A binder for this site on the DUF5666 domain-containing protein from Deinococcus faced a mixed chemical problem. Strands offered aromatic and aliphatic side chains interspersed with arginines, while the neighbouring loops, rich in glycine and serine, presented polar backbone. A helical minibinder had to cover the greasy patches without leaving buried polar groups unpaired. All structures and effects on binding described here were computed, not measured.

Target sequence: MLCAALLALSPVAQASTPQPITLKLLREGVLLSGTLKLSRSDELLGVWSSAGRARLMRCEPRCKVVSSLPVPGTLTVGPDARARVVLGGTFKVGQRVGLVFRLKNSQILSVQAVVTR

Starting binder: QELSHDELVNKLIAENYGEIEAIMNKLVNSGTAEGQAKLFKFMELLDELYDYLEANRDKLTSEETRATFAEYLEKLRALVA

The two are predicted to dock like this:
């Protein structure tokens, strides 16, 4: 009975975590979906894969290709987000794709992402 | 029917995807300052290649374009040699 107070005071499980980055399949490429979380605010300058550089877009509401995307601690991308990242090429559902993120003020960040429907 | 220019670029890259990805993964996994510097060069070379392919959309099947593509592949290979 005495351990319940310690568990109640450690609410780590209640914290919202960012979704992992996945790749939503399109007709001629993939769309990044998820949240990029950084320890400090930064600026996303580009995303690369072995299939080339992704296009960065801001949609407000029309989408425009942009040279960078601000990351004020977090950046959410996806079909319903105001920021989109689109990588051209031929991909299959279940494929694992290496992505490298170039940030203005940080080292390169790399992730492995899975292609989904 | 002819492939669109985007489809032709995608096909050329798809033929070499595995090798380009292996190079990228080696650089990512090196964990050194030298590996980071080479990964920046990898990004620059890939950008140059894609800019070249875009600028030469009207002659993607030409011998000149294939030779230039092969030169970029050799530059990428040199990063992990």
């Amino acid at each position: 009975m005495l351990c319940a107070a310690l568990l109640a005071l450690s609410p780590v499980a209640q914290a919202s975590t960012p979704q992992p980055i996945t790749l939503k399949l399109l007709r001629e490429g993939v769309l990044l979906s998820g949240t990029l979380k950084l320890s400090r605010s930064d600026e996303l300058l580009g995303v690369w894969s072995s299939a080339g550089r992704a296009r960065l877009m801001r949609c407000e509401p029309r989408c425009k290709v942009v040279s960078s995307l601000p990351v004020p601690g977090t950046l959410t991308v996806g079909p319903d987000a105001r920021a989109r990242v689109v990588l051209g090429g031929t991909f299959k559902v279940g494929q694992r794709v290496g992505l490298v993120f170039r940030l203005k003020n940080s080292q390169i960040l790399s992730v492995q992402a899975v292609v989904t429907r | 029917q002819e492939l669109s220019h985007d489809e032709l670029v995608n096909k050329l890259i798809a033929e070499n995807y595995g090798e380009i990805e292996a190079i990228m993964n080696k650089l990512v996994n090196s964990g050194t300052a030298e590996g980071q510097a080479k990964l920046f060069k990898f990004m620059e070379l890939l950008d140059e290649l894609y800019d070249y392919l875009e600028a030469n959309r009207d002659k993607l099947t030409s011998e000149e374009t294939r030779a230039t593509f092969a030169e970029y592949l050799e530059k990428l290979r040199a990063l992990v040699a």

The 81-residue binder met the target with its first two helices. At each step, a script made one or more swaps in the running best, initially the starting design, and the variant was compared with that parent.

## Step 1: Asp47Phe

Asp47, on the binder's second helix, lay against target Trp48, hydrogen-bonded to it and formed a salt bridge with target Arg53. With phenylalanine there, the modelled interaction got weaker, and no reliable pose emerged. A hydrocarbon ring can supply neither polar link, which probably explained the loss.

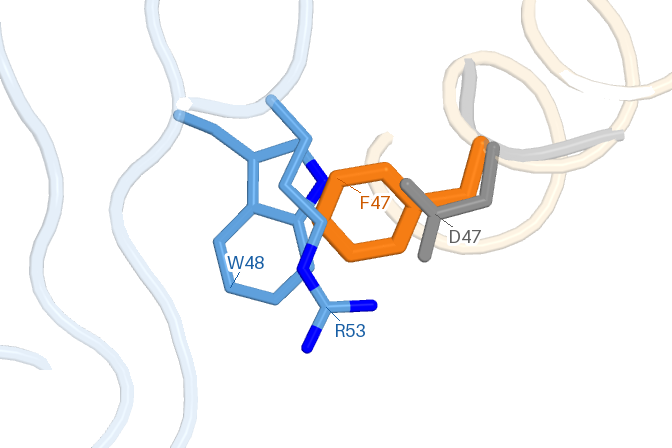
Asp47Phe overlaid on the earlier pose beside target Trp48 and Arg53, with the old side chain gray, the new one orange and target residues blue. Here and below, any dashes link polar atoms that lie close in one sampled model; only those that persist from model to model count as bonds in the text.

## Step 2: Phe40Tyr

Phe40, also on the second helix, rested against target Arg102 and Ile108. The predicted effect of tyrosine was strongly positive, and the variant became the running best. Both contacts persisted; elsewhere, binder Tyr50 gained a hydrogen bond to the backbone of target Ser50, while binder Ile13 left target Ala51. A hydroxylated ring may suit an arginine's polar surroundings, though the local contacts did not explain so large a gain.

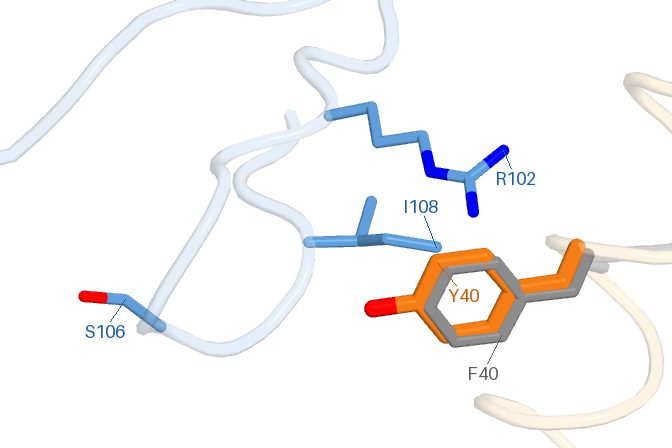
Phe40Tyr with target Arg102, Ser106 and Ile108.

## Step 3: Asn25His + Met43Lys + Tyr50Val

Asn25, on the first helix, hydrogen-bonded to target Gln112. On the second, Met43 contacted target Trp48, Val100, Arg102 and Ile108, its backbone also bonding to Trp48, while Tyr50 lay along target Ser50 to Gly52. The modelled interaction got much weaker, with no dependable pose. Lysine in a largely hydrophobic patch beside an arginine was a plausible cause, but no swap was isolated.

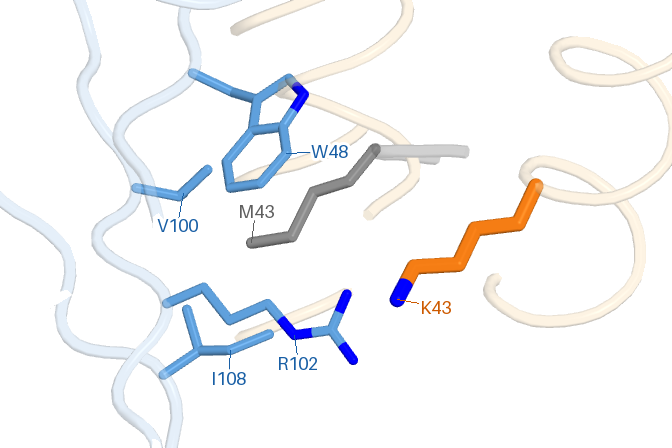
Met43Lys overlaid on the earlier pose, with target Trp48, Val100, Arg102 and Ile108.

## Step 4: Ile20Asp + Gln36Lys + Met43Tyr

Binder Ile20 touched target Ser50, Gln36 touched target Ile108, and Met43 occupied the patch beside target Trp48. The predicted effect was negative, and the binder adopted a different pose. Neither new charged residue held a steady contact, while Tyr43 kept target Trp48, Val100 and Ile108 but lost Arg102. Added charge and a rigid ring could each have disturbed the fit.

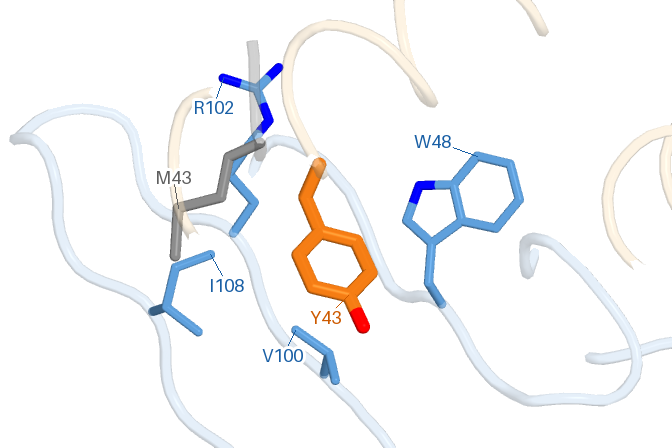
Met43Tyr with the old binder overlaid on the new pose, near target Trp48, Val100, Arg102 and Ile108.

## Step 5: Asn10Ser

Asn10, on the first helix, had no persistent target contact in the running best. Serine left the modelled interaction essentially unchanged and was not kept. It only grazed target Thr90, so the exchange of small polar residues apparently mattered little.

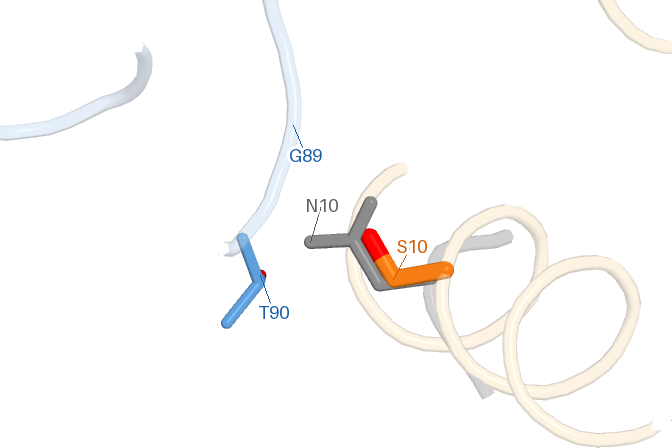
Asn10Ser near target Gly89 and Thr90.

## Step 6: Tyr50Leu

Binder Tyr50 covered target Ala51 and Gly52 and hydrogen-bonded to the backbone of target Ser50. Leucine made the modelled interaction weaker. It reached only Gly52, and binder Met43 and Leu46 lost, respectively, a hydrogen bond and packing with target Trp48. A flat ring with a hydroxyl probably suited this exposed backbone better than a branched hydrocarbon.

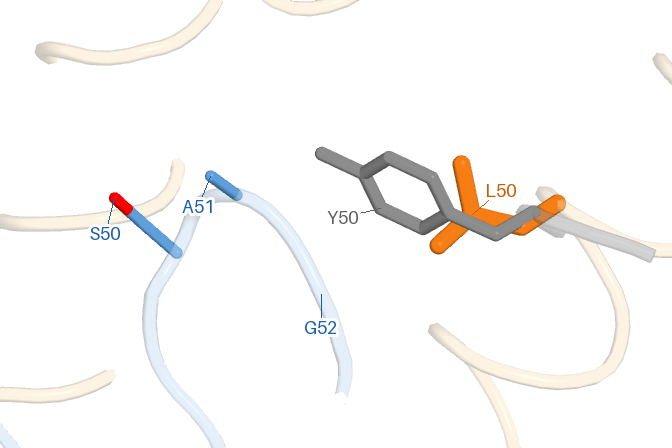
Tyr50Leu beside target Ser50, Ala51 and Gly52.

## Step 7: Tyr40Leu + Met43Lys + Leu46Gly

Along the second helix, Tyr40 met target Arg102 and Ile108, while Met43 and Leu46 both lay against target Trp48. The predicted effect was strongly negative, and the pose became uncertain. Ring loss, buried charge and a helix-destabilising glycine were all possible causes.

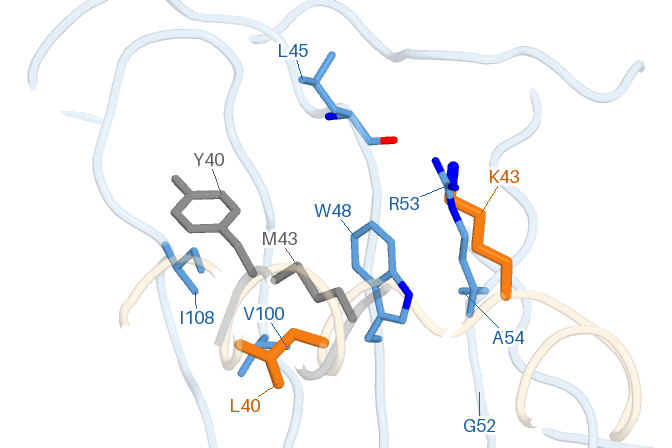
Met43Lys and Tyr40Leu overlaid on the earlier pose, near target Trp48, Arg53, Val100 and Ile108.

## Step 8: Asn25Lys

The amide of binder Asn25 was hydrogen-bonded to target Gln112. With lysine, the modelled interaction got much weaker and no trustworthy pose was found. Losing that bond may have mattered in this particular design, although the cause remained uncertain.

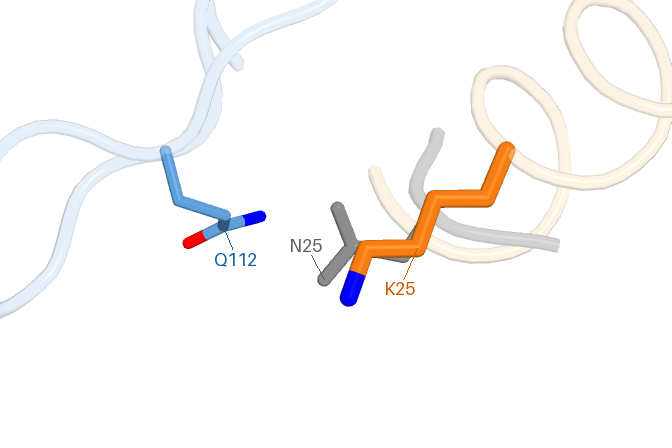
Asn25Lys beside target Gln112.

## Step 9: Asn10Gly

Binder Asn10, still without a steady partner, lost its side chain altogether. The predicted effect was neutral, and the running best stood. Glycine made no lasting contact either, suggesting that the asparagine contributed little.

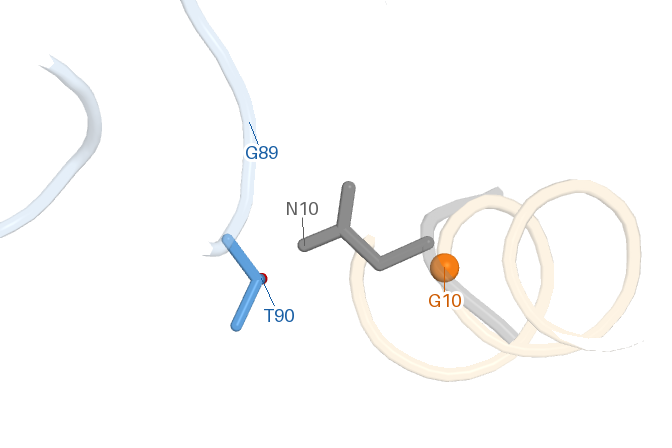
Asn10Gly near target Gly89 and Thr90.

## Step 10: Glu21Val

Glu21, on the first helix, lay against target Ser50 and hydrogen-bonded both to it and to the backbone of target Gly98. Valine had a large negative predicted effect, leaving no reliable pose. Its short, nonpolar side chain presumably could not bridge loop and strand as the carboxylate had.

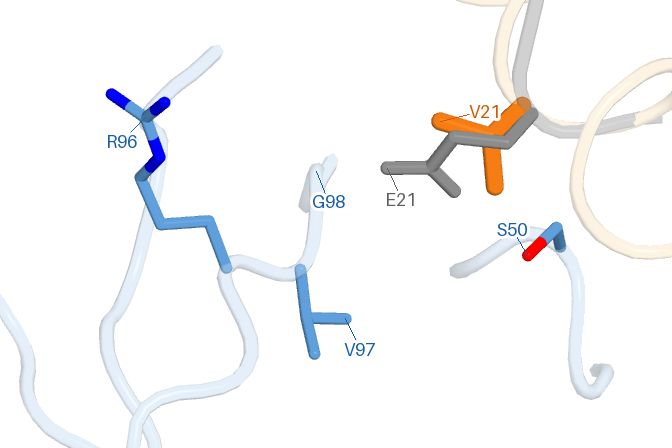
Glu21Val overlaid on the earlier pose, with target Ser50, Arg96, Val97 and Gly98.

## Step 11: Glu21Lys + Met43Ile + Tyr50Phe

Binder Glu21 linked target Ser50 and Gly98, Met43 sat beside target Trp48, and Tyr50 bonded to the Ser50 backbone. Together the swaps made the modelled interaction far weaker, and the binder had no well-defined placement. Charge reversal, branching near the backbone and hydroxyl loss could all have contributed.

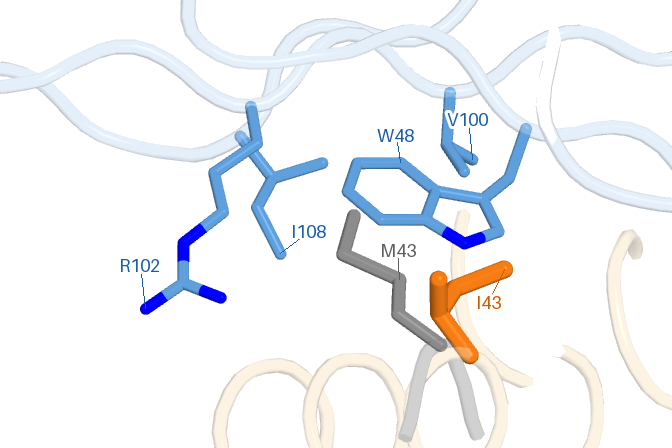
Met43Ile overlaid on the earlier pose, with target Trp48, Val100, Arg102 and Ile108.

## Step 12: Asp47Glu

Binder Asp47 engaged target Trp48 and Arg53, and glutamate added one methylene while keeping the charge. The predicted effect was sharply negative, with no dependable pose. Charge alone seemed insufficient; the shorter side chain probably placed its carboxylate where it could serve both partners.

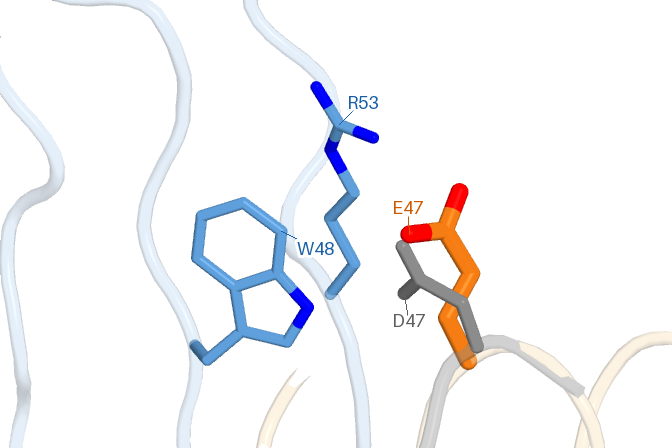
Asp47Glu overlaid on the earlier pose, beside target Trp48 and Arg53.

## Step 13: Glu21Arg

Arginine replaced the binder carboxylate that bridged target Ser50 and Gly98. The modelled interaction got much weaker and the pose shifted. Arg21 still touched Ser50 but made neither hydrogen bond, and new contacts from binder Asp47 and Tyr50 did not compensate. Like valine and lysine, arginine lacks a side-chain acceptor, which this position appeared to need.

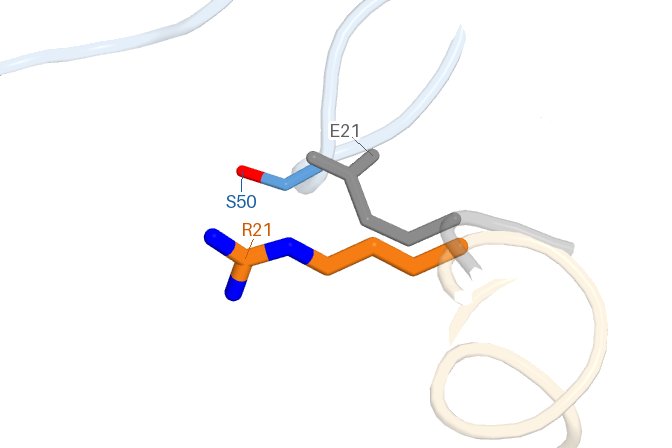
Glu21Arg with the old binder overlaid on the new pose, beside target Ser50.

## Step 14: Val28Ala

Val28, on the first helix, leaned on target Ser110. Trimming it to alanine had a strongly negative predicted effect, and the pose became unreliable. Valine may have supported the edge of the interface, but that modest contact hardly explained the size of the loss.

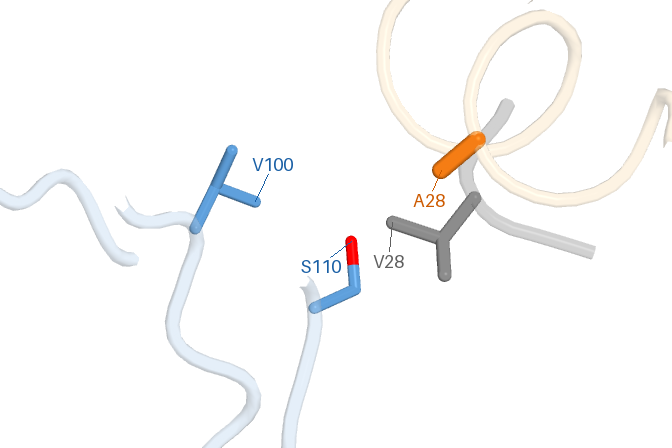
Val28Ala near target Val100 and Ser110.

## Step 15: Ile20Phe + Tyr40Ile + Asp47Glu

Binder Ile20 touched target Ser50, Tyr40 covered target Arg102 and Ile108, and Asp47 held target Trp48 and Arg53. A much weaker modelled interaction resulted. Phe20 retained Ser50, but Ile40 lost Arg102, and Glu47 kept its salt bridge while losing Trp48. This fitted the geometric reading of step 12, without singling out one swap.

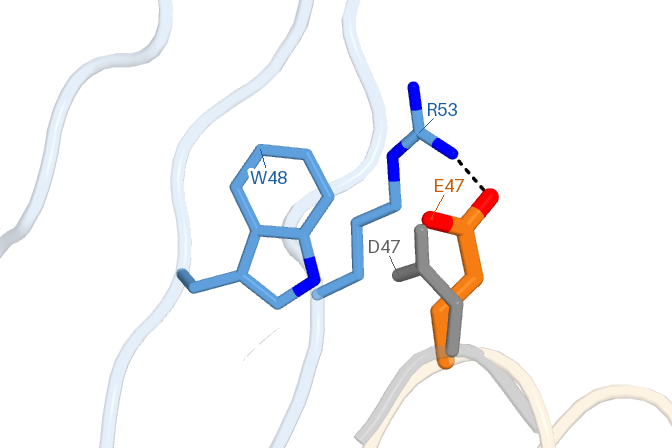
Asp47Glu with the old binder overlaid on the new pose, beside target Trp48 and Arg53.

## Step 16: Asn10Ser + Ile13Phe + Asn25Lys

On the first helix, Asn10 and Ile13 lacked steady contacts, while Asn25 bonded to target Gln112. The predicted effect was positive, and this variant became the running best. Phe13 settled on target Ala51 and Gly52, Ser10 brushed target Gly88 and Gly89, and Lys25 only skimmed Gln112. Binder Asp6 gained a salt bridge with target Arg55, although binder Met43 and Tyr50 lost hydrogen bonds.

Since Asn10Ser alone had been neutral and Asn25Lys alone strongly negative, the new ring was a plausible contributor, but it was never tested separately. The cost of Lys25 evidently depended on context.

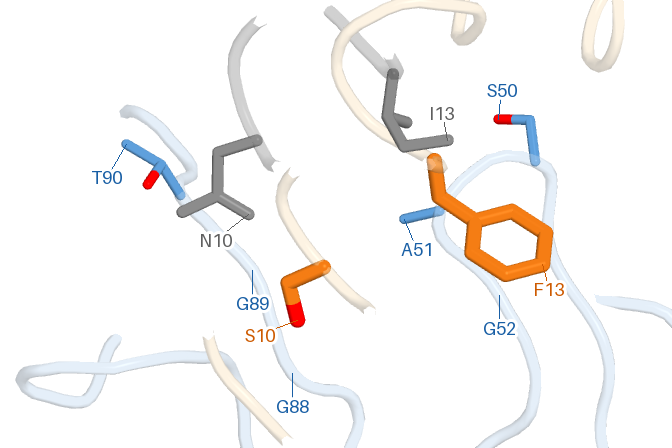
Ile13Phe and Asn10Ser near target Ala51, Gly52, Gly88 and Gly89.

## Step 17: Tyr17Ser

Tyr17, on the first helix, covered target Ser50 and Ala51 and hydrogen-bonded to Ser50. Serine weakened the modelled interaction. It scarcely reached Ser50, and the salt bridge from binder Asp6 disappeared, although binder Asp51 gained one with target Arg53. A hydroxyl was probably of little use without the ring's reach and surface.

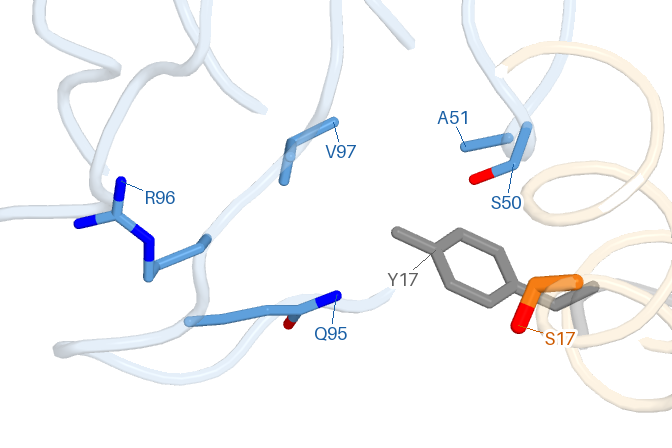
Tyr17Ser near target Ser50, Ala51 and Arg96.

## Step 18: Leu46Gln

Leu46, on the second helix, rested on target Trp48. With glutamine the modelled interaction got stronger, giving a new running best. Gln46 kept Trp48, added target Gly52 and hydrogen-bonded to the backbone of target Ser49 and Arg53, while binder Met43 regained its backbone bond to Trp48. An amide both donates and accepts, so it probably satisfied loop groups that leucine could not.

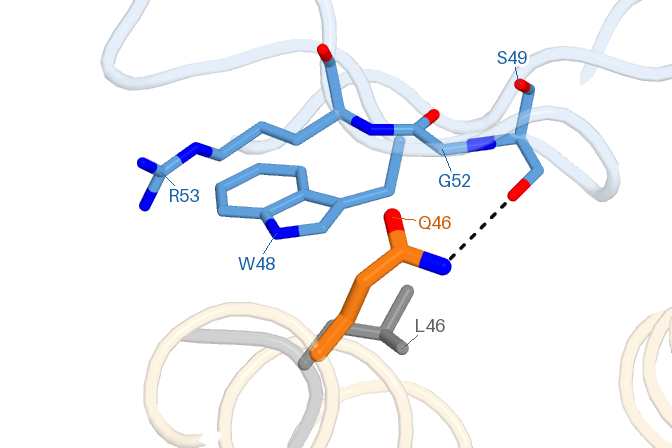
Leu46Gln with target Trp48, Ser49, Gly52 and Arg53.

## Step 19: Tyr40Lys

Binder Tyr40 still lay against target Arg102 and Ile108. For lysine, the predicted effect was negative. It retained Ile108 but brought a positive charge close to Arg102, and binder Asp6 and Ser10 lost their polar links to the target. Repulsion and the loss of the ring's broad face were likely reasons.

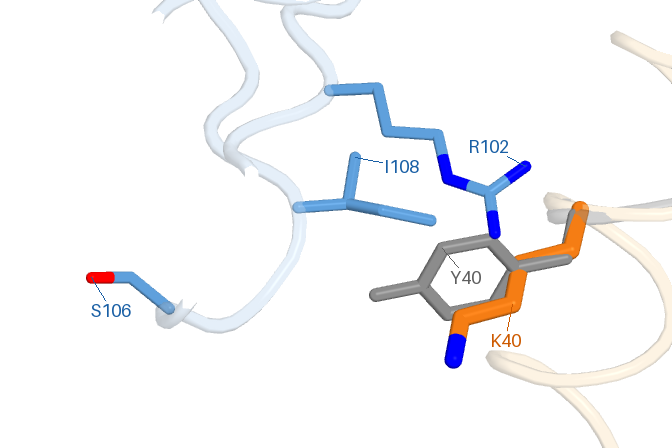
Tyr40Lys with target Arg102, Ser106 and Ile108.

## What the predictions favored

The best design came from step 18 and carried Asn10Ser + Ile13Phe + Asn25Lys + Phe40Tyr + Leu46Gln. Its modelled interaction was much stronger than that of the starting design, and its interface was predicted with confidence.

Final binder: QELSHDELVSKLFAENYGEIEAIMKKLVNSGTAEGQAKLYKFMELQDELYDYLEANRDKLTSEETRATFAEYLEKLRALVA

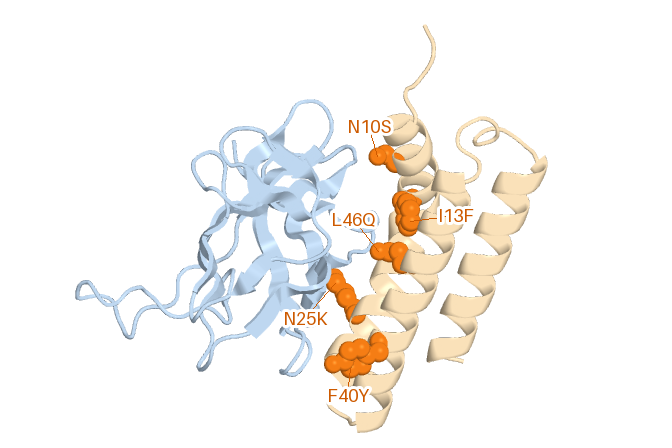
The final complex, with the target pale blue, the binder pale orange and side chains that differ from the start as orange spheres.

On the binder's second helix, the predictions favored tyrosine at 40 against target Arg102 and Ile108, an amide at 46 to pair with loop backbone, aspartate at 47 between target Trp48 and Arg53, and tyrosine at 50 along the loop. Flexible, nonpolar Met43 covered the hydrophobic patch, though its replacements were tested only in combinations.

On the first helix, they favored Tyr17 over target Ser50 and Ala51, valine at 28 and, more tentatively, phenylalanine at 13. Glutamate was preferred at 21, even though its contacts were not evident in the final model. Position 10 tolerated small residues, and position 25 depended on context.

The changes to avoid were positive charge at 21, 40 and probably 43, a longer or nonpolar residue at 47, and smaller side chains at 17, 28 or 50. Overall, the predictions favored close packing on the target's strands and loop, combined with polar groups of just the length needed to reach their partners.